Researcher: This site mixes exposed hydrophobic and aromatic side chains with arginines and polar loops, so a binder has to cover greasy surface while satisfying the polar groups around it. The target is an RHS repeat domain-containing protein from Gallibacterium anatis, and the binder is a nanobody, numbered sequentially along its chain.

Target: MKRTFADGSTVKMERNSLGQLLSQTDSAGRTTAYRYNELGQITQISIGEQKQLFEYNDKGYLITQIDA

Starting nanobody: QVQLQESGGGLVQAGGSLRLSCAASGILSKIDTMAWYRQTPGKQRERIAIIGIDGKTHYVDSVKGRFTISRDDAKNTMYLQMNSLIPEDTAVYYCNLFDLGLPLPLGFWGRGTQVTVSS

A model of the two together, with the target as the first chain:
């Protein structure tokens, strides 16, 4: 699915069956990817080879963010 | 910064109904998915309903057919209509969201709203 913003830029988006965003690709071809835990919280954001990792406690609060 | 405010909880008899609201305020770009969660003491918070930006909904089996999630994007508000309530629905209910313009993840929660279903 493509979206065009008011400034004319476009983003290609991919979604899972729940409608959560799996990836988006900007007009320059840069892709951001997302992964989720079973609660639907983001556990990983990837841009190219750079990754951010996220961990949560059992109450759902963020306790760790790691740049990899 | 973004704030989430859950409301509409309370004490209700089994078989009754409640409608929960979740108002999002603060600096938001475009709300994508929105979801309702619930938590009982000593258990992990569970996602019970989710609604996408396209309006598609999904529910866990324990609430399917009894609960209806909806959204009003003009008000940045999401709702949970809860019908045919049973004591097992007793929990604190939380909302959460993913906004396209915020540096994620969703690390923020509201205070929640207590729902208590008496037999």

Modeller: Every structure and outcome here is predicted, and none rests on measured binding.

Researcher: Binder H58, in CDR2, rests on target L18 and hydrogen-bonds to the target backbone at S17. How well does the nanobody bind after H58M?

Modeller: Probably less well. No reliable pose emerges. A flexible methionine may be a poor substitute for the flat ring.

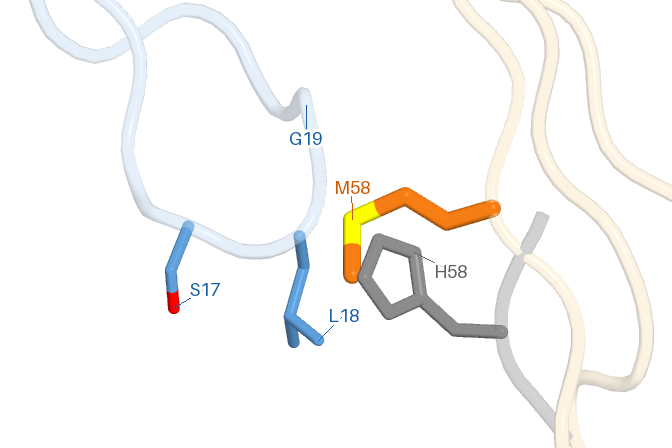
H58M near target S17, L18 and G19, with the old side chain gray, the new one orange and target residues blue. In every panel, a dashed line is a polar contact in that particular model; a bond that most other predictions lack is treated as absent in the text.

Researcher: Binder D32, in CDR1, forms a salt bridge with target R15. Does D32A favour or disfavour binding?

Modeller: It is predicted to disfavour it, and the binder's placement becomes uncertain. Alanine presumably leaves the arginine without a countercharge.

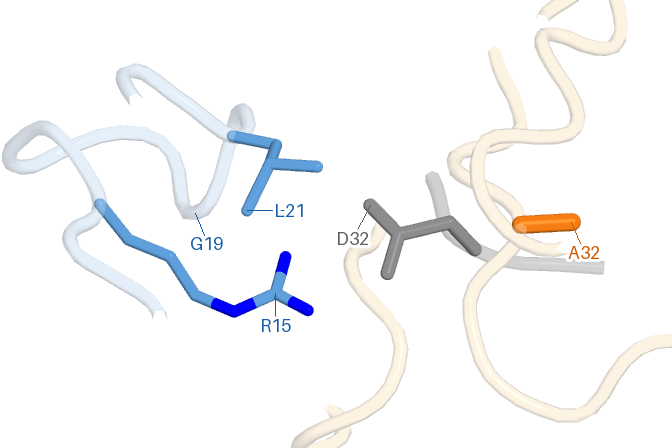
D32A laid onto the earlier pose, near target R15, G19 and L21.

Researcher: Binder I53, in CDR2, only grazes target R3 and R15. Is complex formation favoured by I53V?

Modeller: It looks essentially unaffected in the prediction. Valine settles against R3, so a similar branched side chain seems to serve equally. The starting design stays.

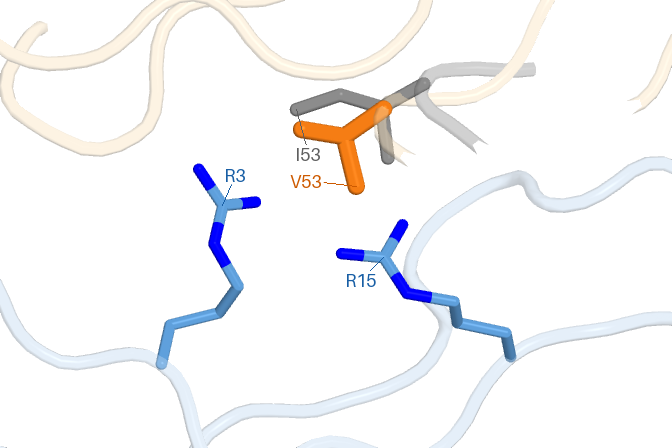
I53V beside target R3 and R15.

Researcher: D32S with I53S changes both that salt-bridging aspartate and the isoleucine near the arginines. Would binding stay the same?

Modeller: No, it is expected to decrease, with no dependable pose. The lost charge could explain this, although the two substitutions cannot be separated.

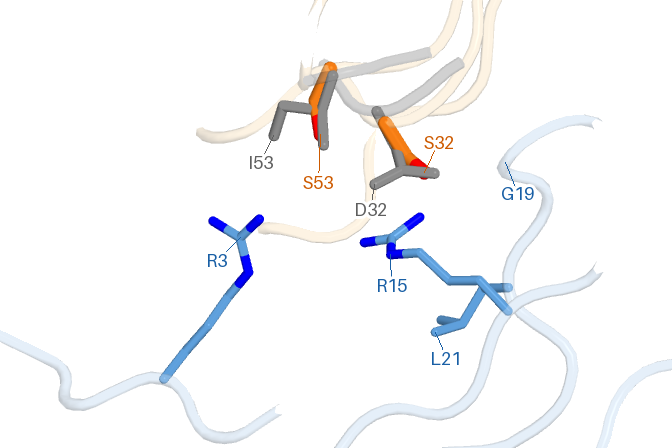
D32S and I53S laid onto the earlier pose, near target R3, R15, G19 and L21.

Researcher: D32N alters R15's partner again, while G107A changes a CDR3 glycine with no lasting target contact. Is this a weaker binder?

Modeller: Yes, by prediction, and its pose is unresolved. Asparagine keeps aspartate's shape without its charge, which again suggests the charge matters, but G107A may contribute.

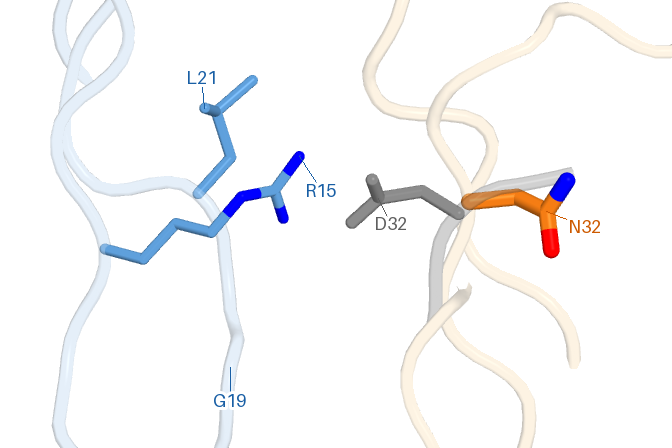
D32N laid onto the earlier pose, near target R15, G19 and L21.

Researcher: In CDR3, binder P105 brushes target I42, and L106 brushes target Y56. How does the design bind after P105L and L106M?

Modeller: Probably far better, and it becomes the best design so far. L105 makes no steady contact, but M106 lies against target Q41 and I42 and hydrogen-bonds to Q41 through its backbone. Binder F98 gains target Y36, and binder P103 gains target I45 and F54, although framework R45 loses its hydrogen bond to the target's K59 backbone. Removing a proline and straightening a branched side chain may let the loop settle, but neither substitution can take sole credit.

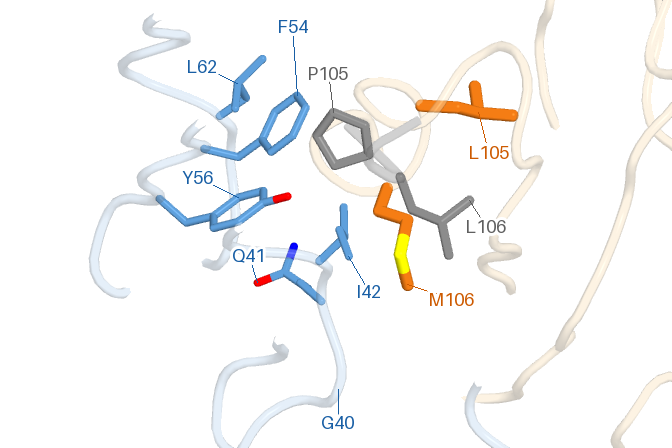
P105L and L106M near target Q41, I42, F54 and Y56.

Researcher: In that design, binder L104 in CDR3 sits against target F54, L62 and Q65. What does L104A do to binding?

Modeller: It favours predicted binding, so it joins P105L and L106M in the best design so far. Alanine only skims those three residues, and binder H58 loses its hydrogen bond to target S17. The contacts don't explain the gain; perhaps leucine crowds the loop.

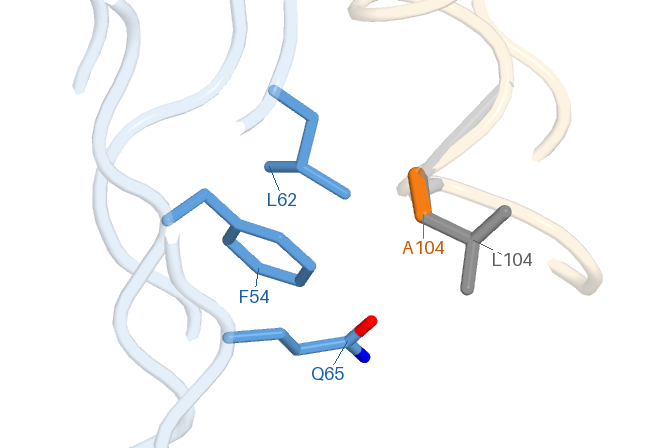
L104A beside target F54, L62 and Q65.

Researcher: Binder I53 now leans on target R3, and P103 on target I45 and F54. Do I53L and P103K favour the complex?

Modeller: They strongly disfavour it in the model. L53 still meets R3, but K103 keeps only I45. Binder I31 loses its backbone hydrogen bond to R3, while binder L100 and M106 leave target L21 and I42, respectively. A flexible, charged lysine may suit this hydrophobic patch poorly, though I53L could share the blame.

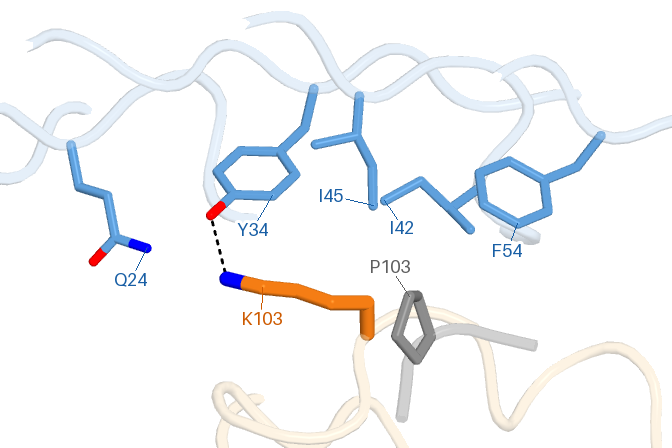
P103K near target I42, I45 and F54.

Researcher: Binder F98, in CDR3, nestles against target Y34, Y36 and I42. With F98A as the only difference, would binding hold?

Modeller: No, it is expected to fall sharply, and no convincing pose remains. A methyl group probably cannot fill the ring's place in this aromatic, hydrophobic cluster.

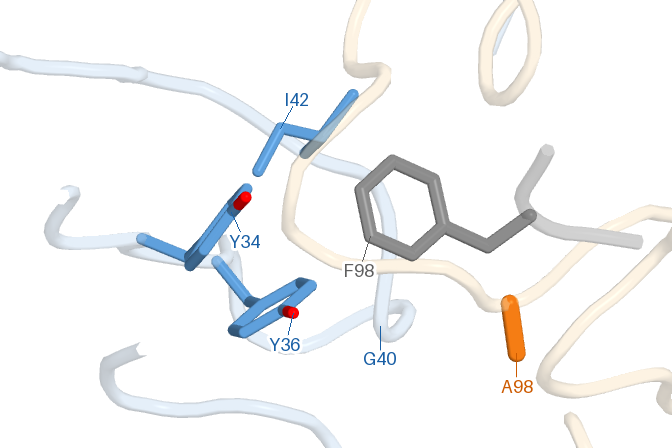
F98A laid onto the earlier pose, near target Y34, Y36 and I42.

Researcher: Binder D32 now bridges target R3 and R15, and M106 engages target Q41 and I42. Do D32S and M106G weaken binding?

Modeller: Yes, greatly, according to the prediction, which finds no settled placement. The design gives up both a charge pair and a hydrophobic contact, and either could be responsible.

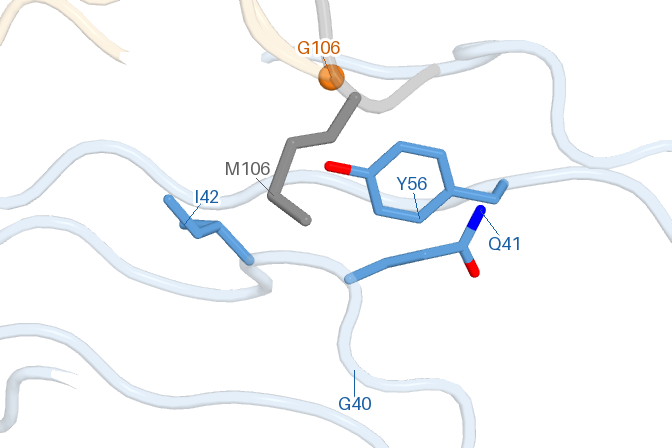
M106G near target Q41, I42 and Y56.

Researcher: Binder D54, in CDR2, lightly touches target M1, while P103 covers target I45 and F54. How is binding after D54N and P103I?

Modeller: Probably much poorer. N54 has no stable contact. I103 keeps both partners and adds target I42, yet binder K30, I31 and L100 lose their contacts with target F5, R3 and L21, respectively. Proline may shape the loop in a way that hydrophobicity cannot replace, though D54N also removes a charge.

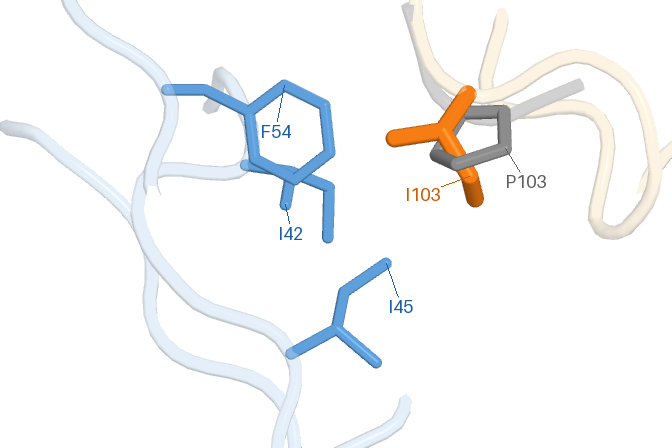
P103I beside target I42, I45 and F54.

Researcher: Binder H58 still rests on target L18. Does H58L favour binding?

Modeller: It disfavours it, by prediction, although leucine also reaches L18. The contacts offer no explanation, but as with methionine, the missing ring may matter.

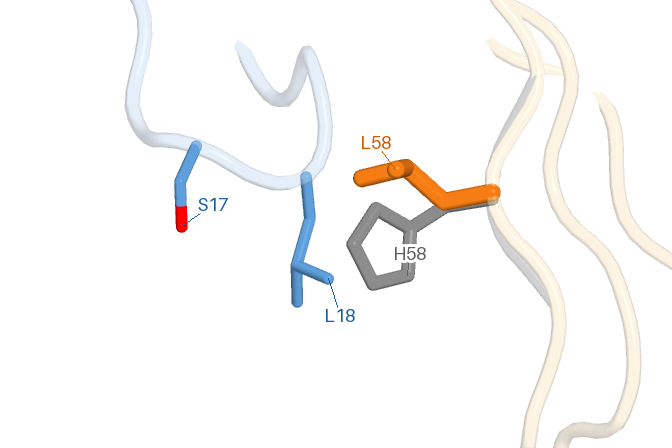
H58L beside target S17 and L18.

Researcher: Binder F98 meets target Y34, Y36 and I42, and nearby L100 meets target F5, L21 and Y34. Is complex formation favoured by F98V with L100F?

Modeller: It is predicted to be heavily disfavoured, and the pose shifts. V98 holds no steady contact, while F100 lies against target R3, F5, V11, M13 and Q24. Binder P103 trades target I45 and F54 for backbone hydrogen bonds to Q24 and T32, and M106 loses its bond to target Q41. A ring at 100 apparently does not make up for removing one at 98.

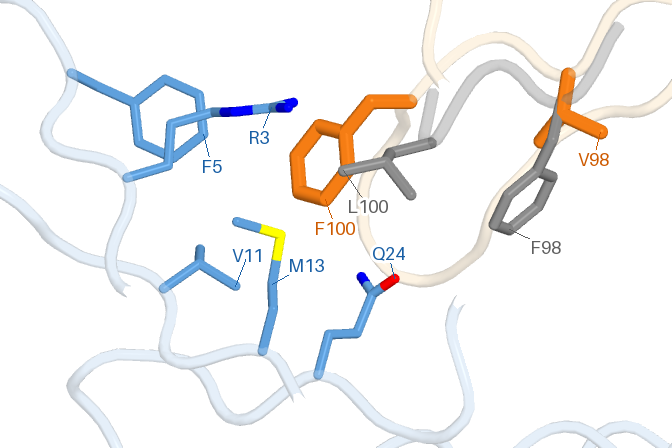
F98V and L100F, with the old binder laid onto the new pose, near target R3, F5, V11, M13 and Q24.

Researcher: Binder M106 holds target Q41 and I42, and G107 now makes a backbone-to-backbone hydrogen bond with target L62. Would M106I and G107T leave binding unchanged?

Modeller: No, modelled binding drops steeply. Neither new residue keeps a lasting contact, and the binder moves, bringing its K30 near the like charge of target R3. Two side chains that branch next to the backbone may prevent the loop from taking its previous shape.

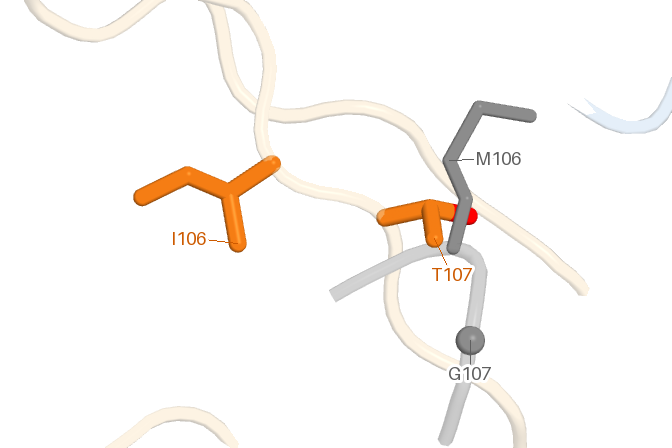
M106I and G107T, with the old binder laid onto the new pose.

Researcher: Binder I31, in CDR1, hydrogen-bonds through its backbone to target R3, and H58 contacts target L18. Do I31Y and H58Q make a weaker binder?

Modeller: Yes, a far weaker one is predicted, without a credible pose. Tyrosine may crowd CDR1, and glutamine removes the ring at 58, but their shares are unknown.

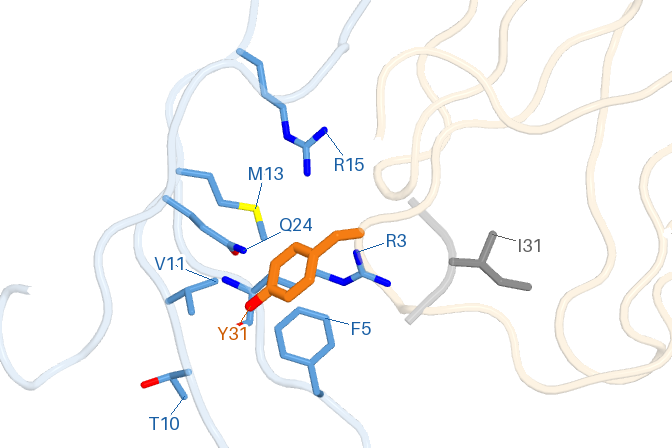
I31Y laid onto the earlier pose, near target R3, F5, M13 and R15.

Researcher: Binder L100 spans target F5, L21 and Y34. How well does the design bind after L100T?

Modeller: Probably about as well, so leucine stays. Threonine keeps only Y34, while binder I53 picks up target M1, M13 and R15, which may compensate.

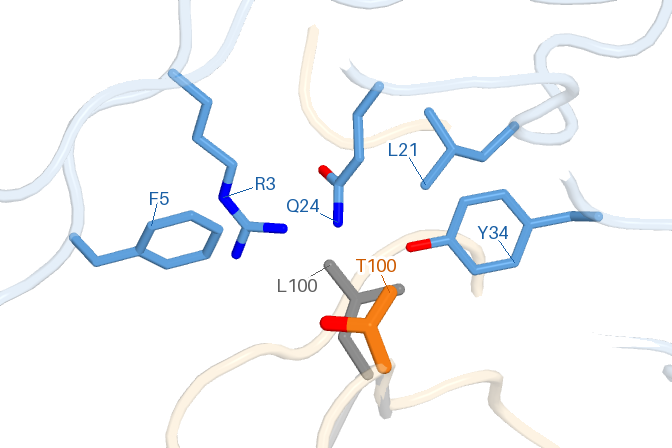
L100T near target F5, L21 and Y34.

Researcher: Back at the histidine on target L18, does H58F favour or disfavour binding?

Modeller: Neither, in the prediction, and histidine is retained. Phenylalanine also rests on L18. Since it matches histidine where methionine and leucine fall short, a flat ring seems more important here than hydrogen bonding.

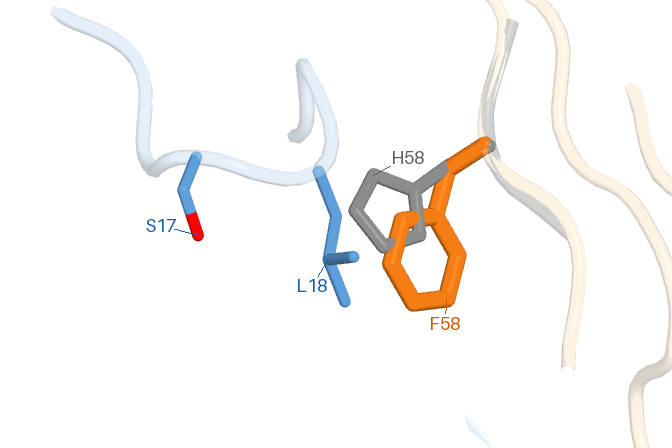
H58F beside target S17 and L18.

Researcher: Binder P103 lies on target I45 and F54, and F108 in CDR3 just reaches target L62. Do P103W and F108N favour complex formation?

Modeller: The model has them disfavouring it markedly. W103 touches target I45 and Q52 but not F54, and N108 makes no steady contact. The binder's I31 and G107 backbone hydrogen bonds disappear, as does L100's contact with target L21. Tryptophan may distort the loop, though F108N could also unsettle it.

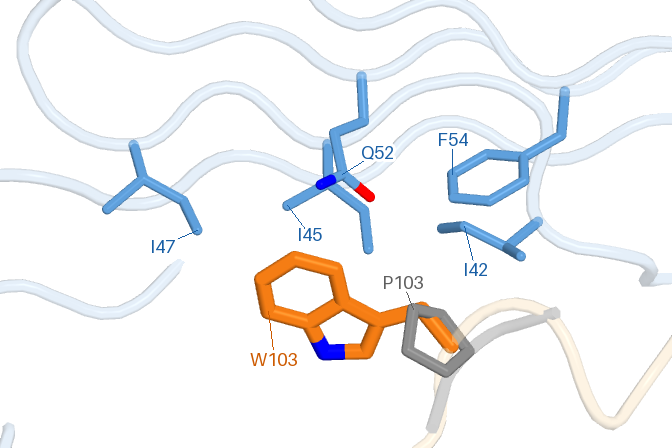
P103W near target I45, Q52 and F54.

Researcher: If L100Y alone replaces the leucine on target F5, L21 and Y34, does binding stay the same?

Modeller: No, a large decrease is expected. Tyrosine contacts target M13 and L21 and hydrogen-bonds to R15, but binder K30 leaves target F5 and I31 loses its bond to target R3. Given that threonine is tolerated, the bulky ring probably pushes CDR1 out of place.

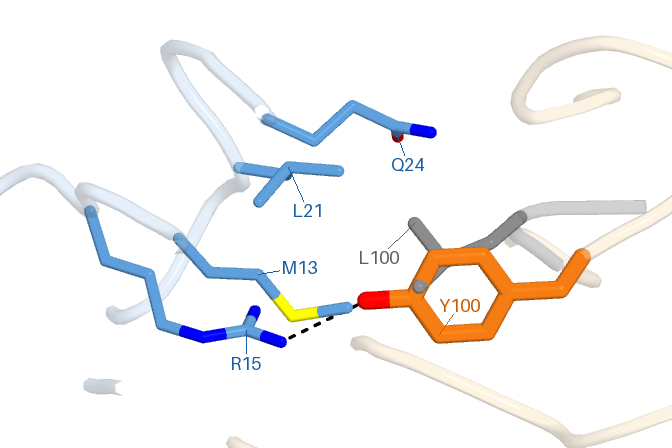
L100Y, with the old binder laid onto the new pose, near target M13, R15, L21 and Q24.

Researcher: Which design is best overall?

Modeller: The one with L104A, P105L and L106M. Its predicted binding is far better than the starting design's, with moderate confidence in the interface.

Final nanobody: QVQLQESGGGLVQAGGSLRLSCAASGILSKIDTMAWYRQTPGKQRERIAIIGIDGKTHYVDSVKGRFTISRDDAKNTMYLQMNSLIPEDTAVYYCNLFDLGLPALMGFWGRGTQVTVSS

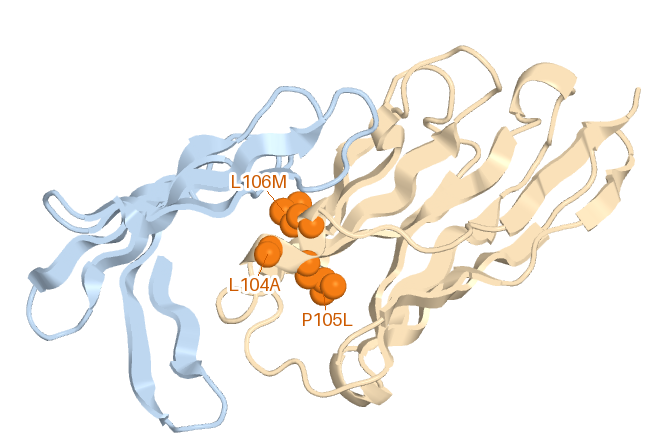
The final complex, with the target pale blue, the binder pale orange and side chains that differ from the start as orange spheres.

Researcher: What does this target want from a binder?

Modeller: The predictions favour an acidic residue at binder position 32 facing target R3 and R15, an aromatic ring at 98 against target Y34, Y36 and I42, and a flat ring at 58 on target L18. Position 100 takes leucine or threonine, and 104 does better with alanine than leucine.

On evidence from paired substitutions, they also favour P103 over target I45 and F54, L105 with M106 so that the methionine reaches target Q41 and I42, and G107 bonding to the target's L62 backbone. Framework Y37 and W109 add hydrogen bonds to the target backbone at L39 and G60, though neither is varied.

They argue against neutralising 32, shrinking 98, placing a bulky ring at 100, or branching at both 106 and 107. A new local contact is worth little if the loops lose their hold elsewhere.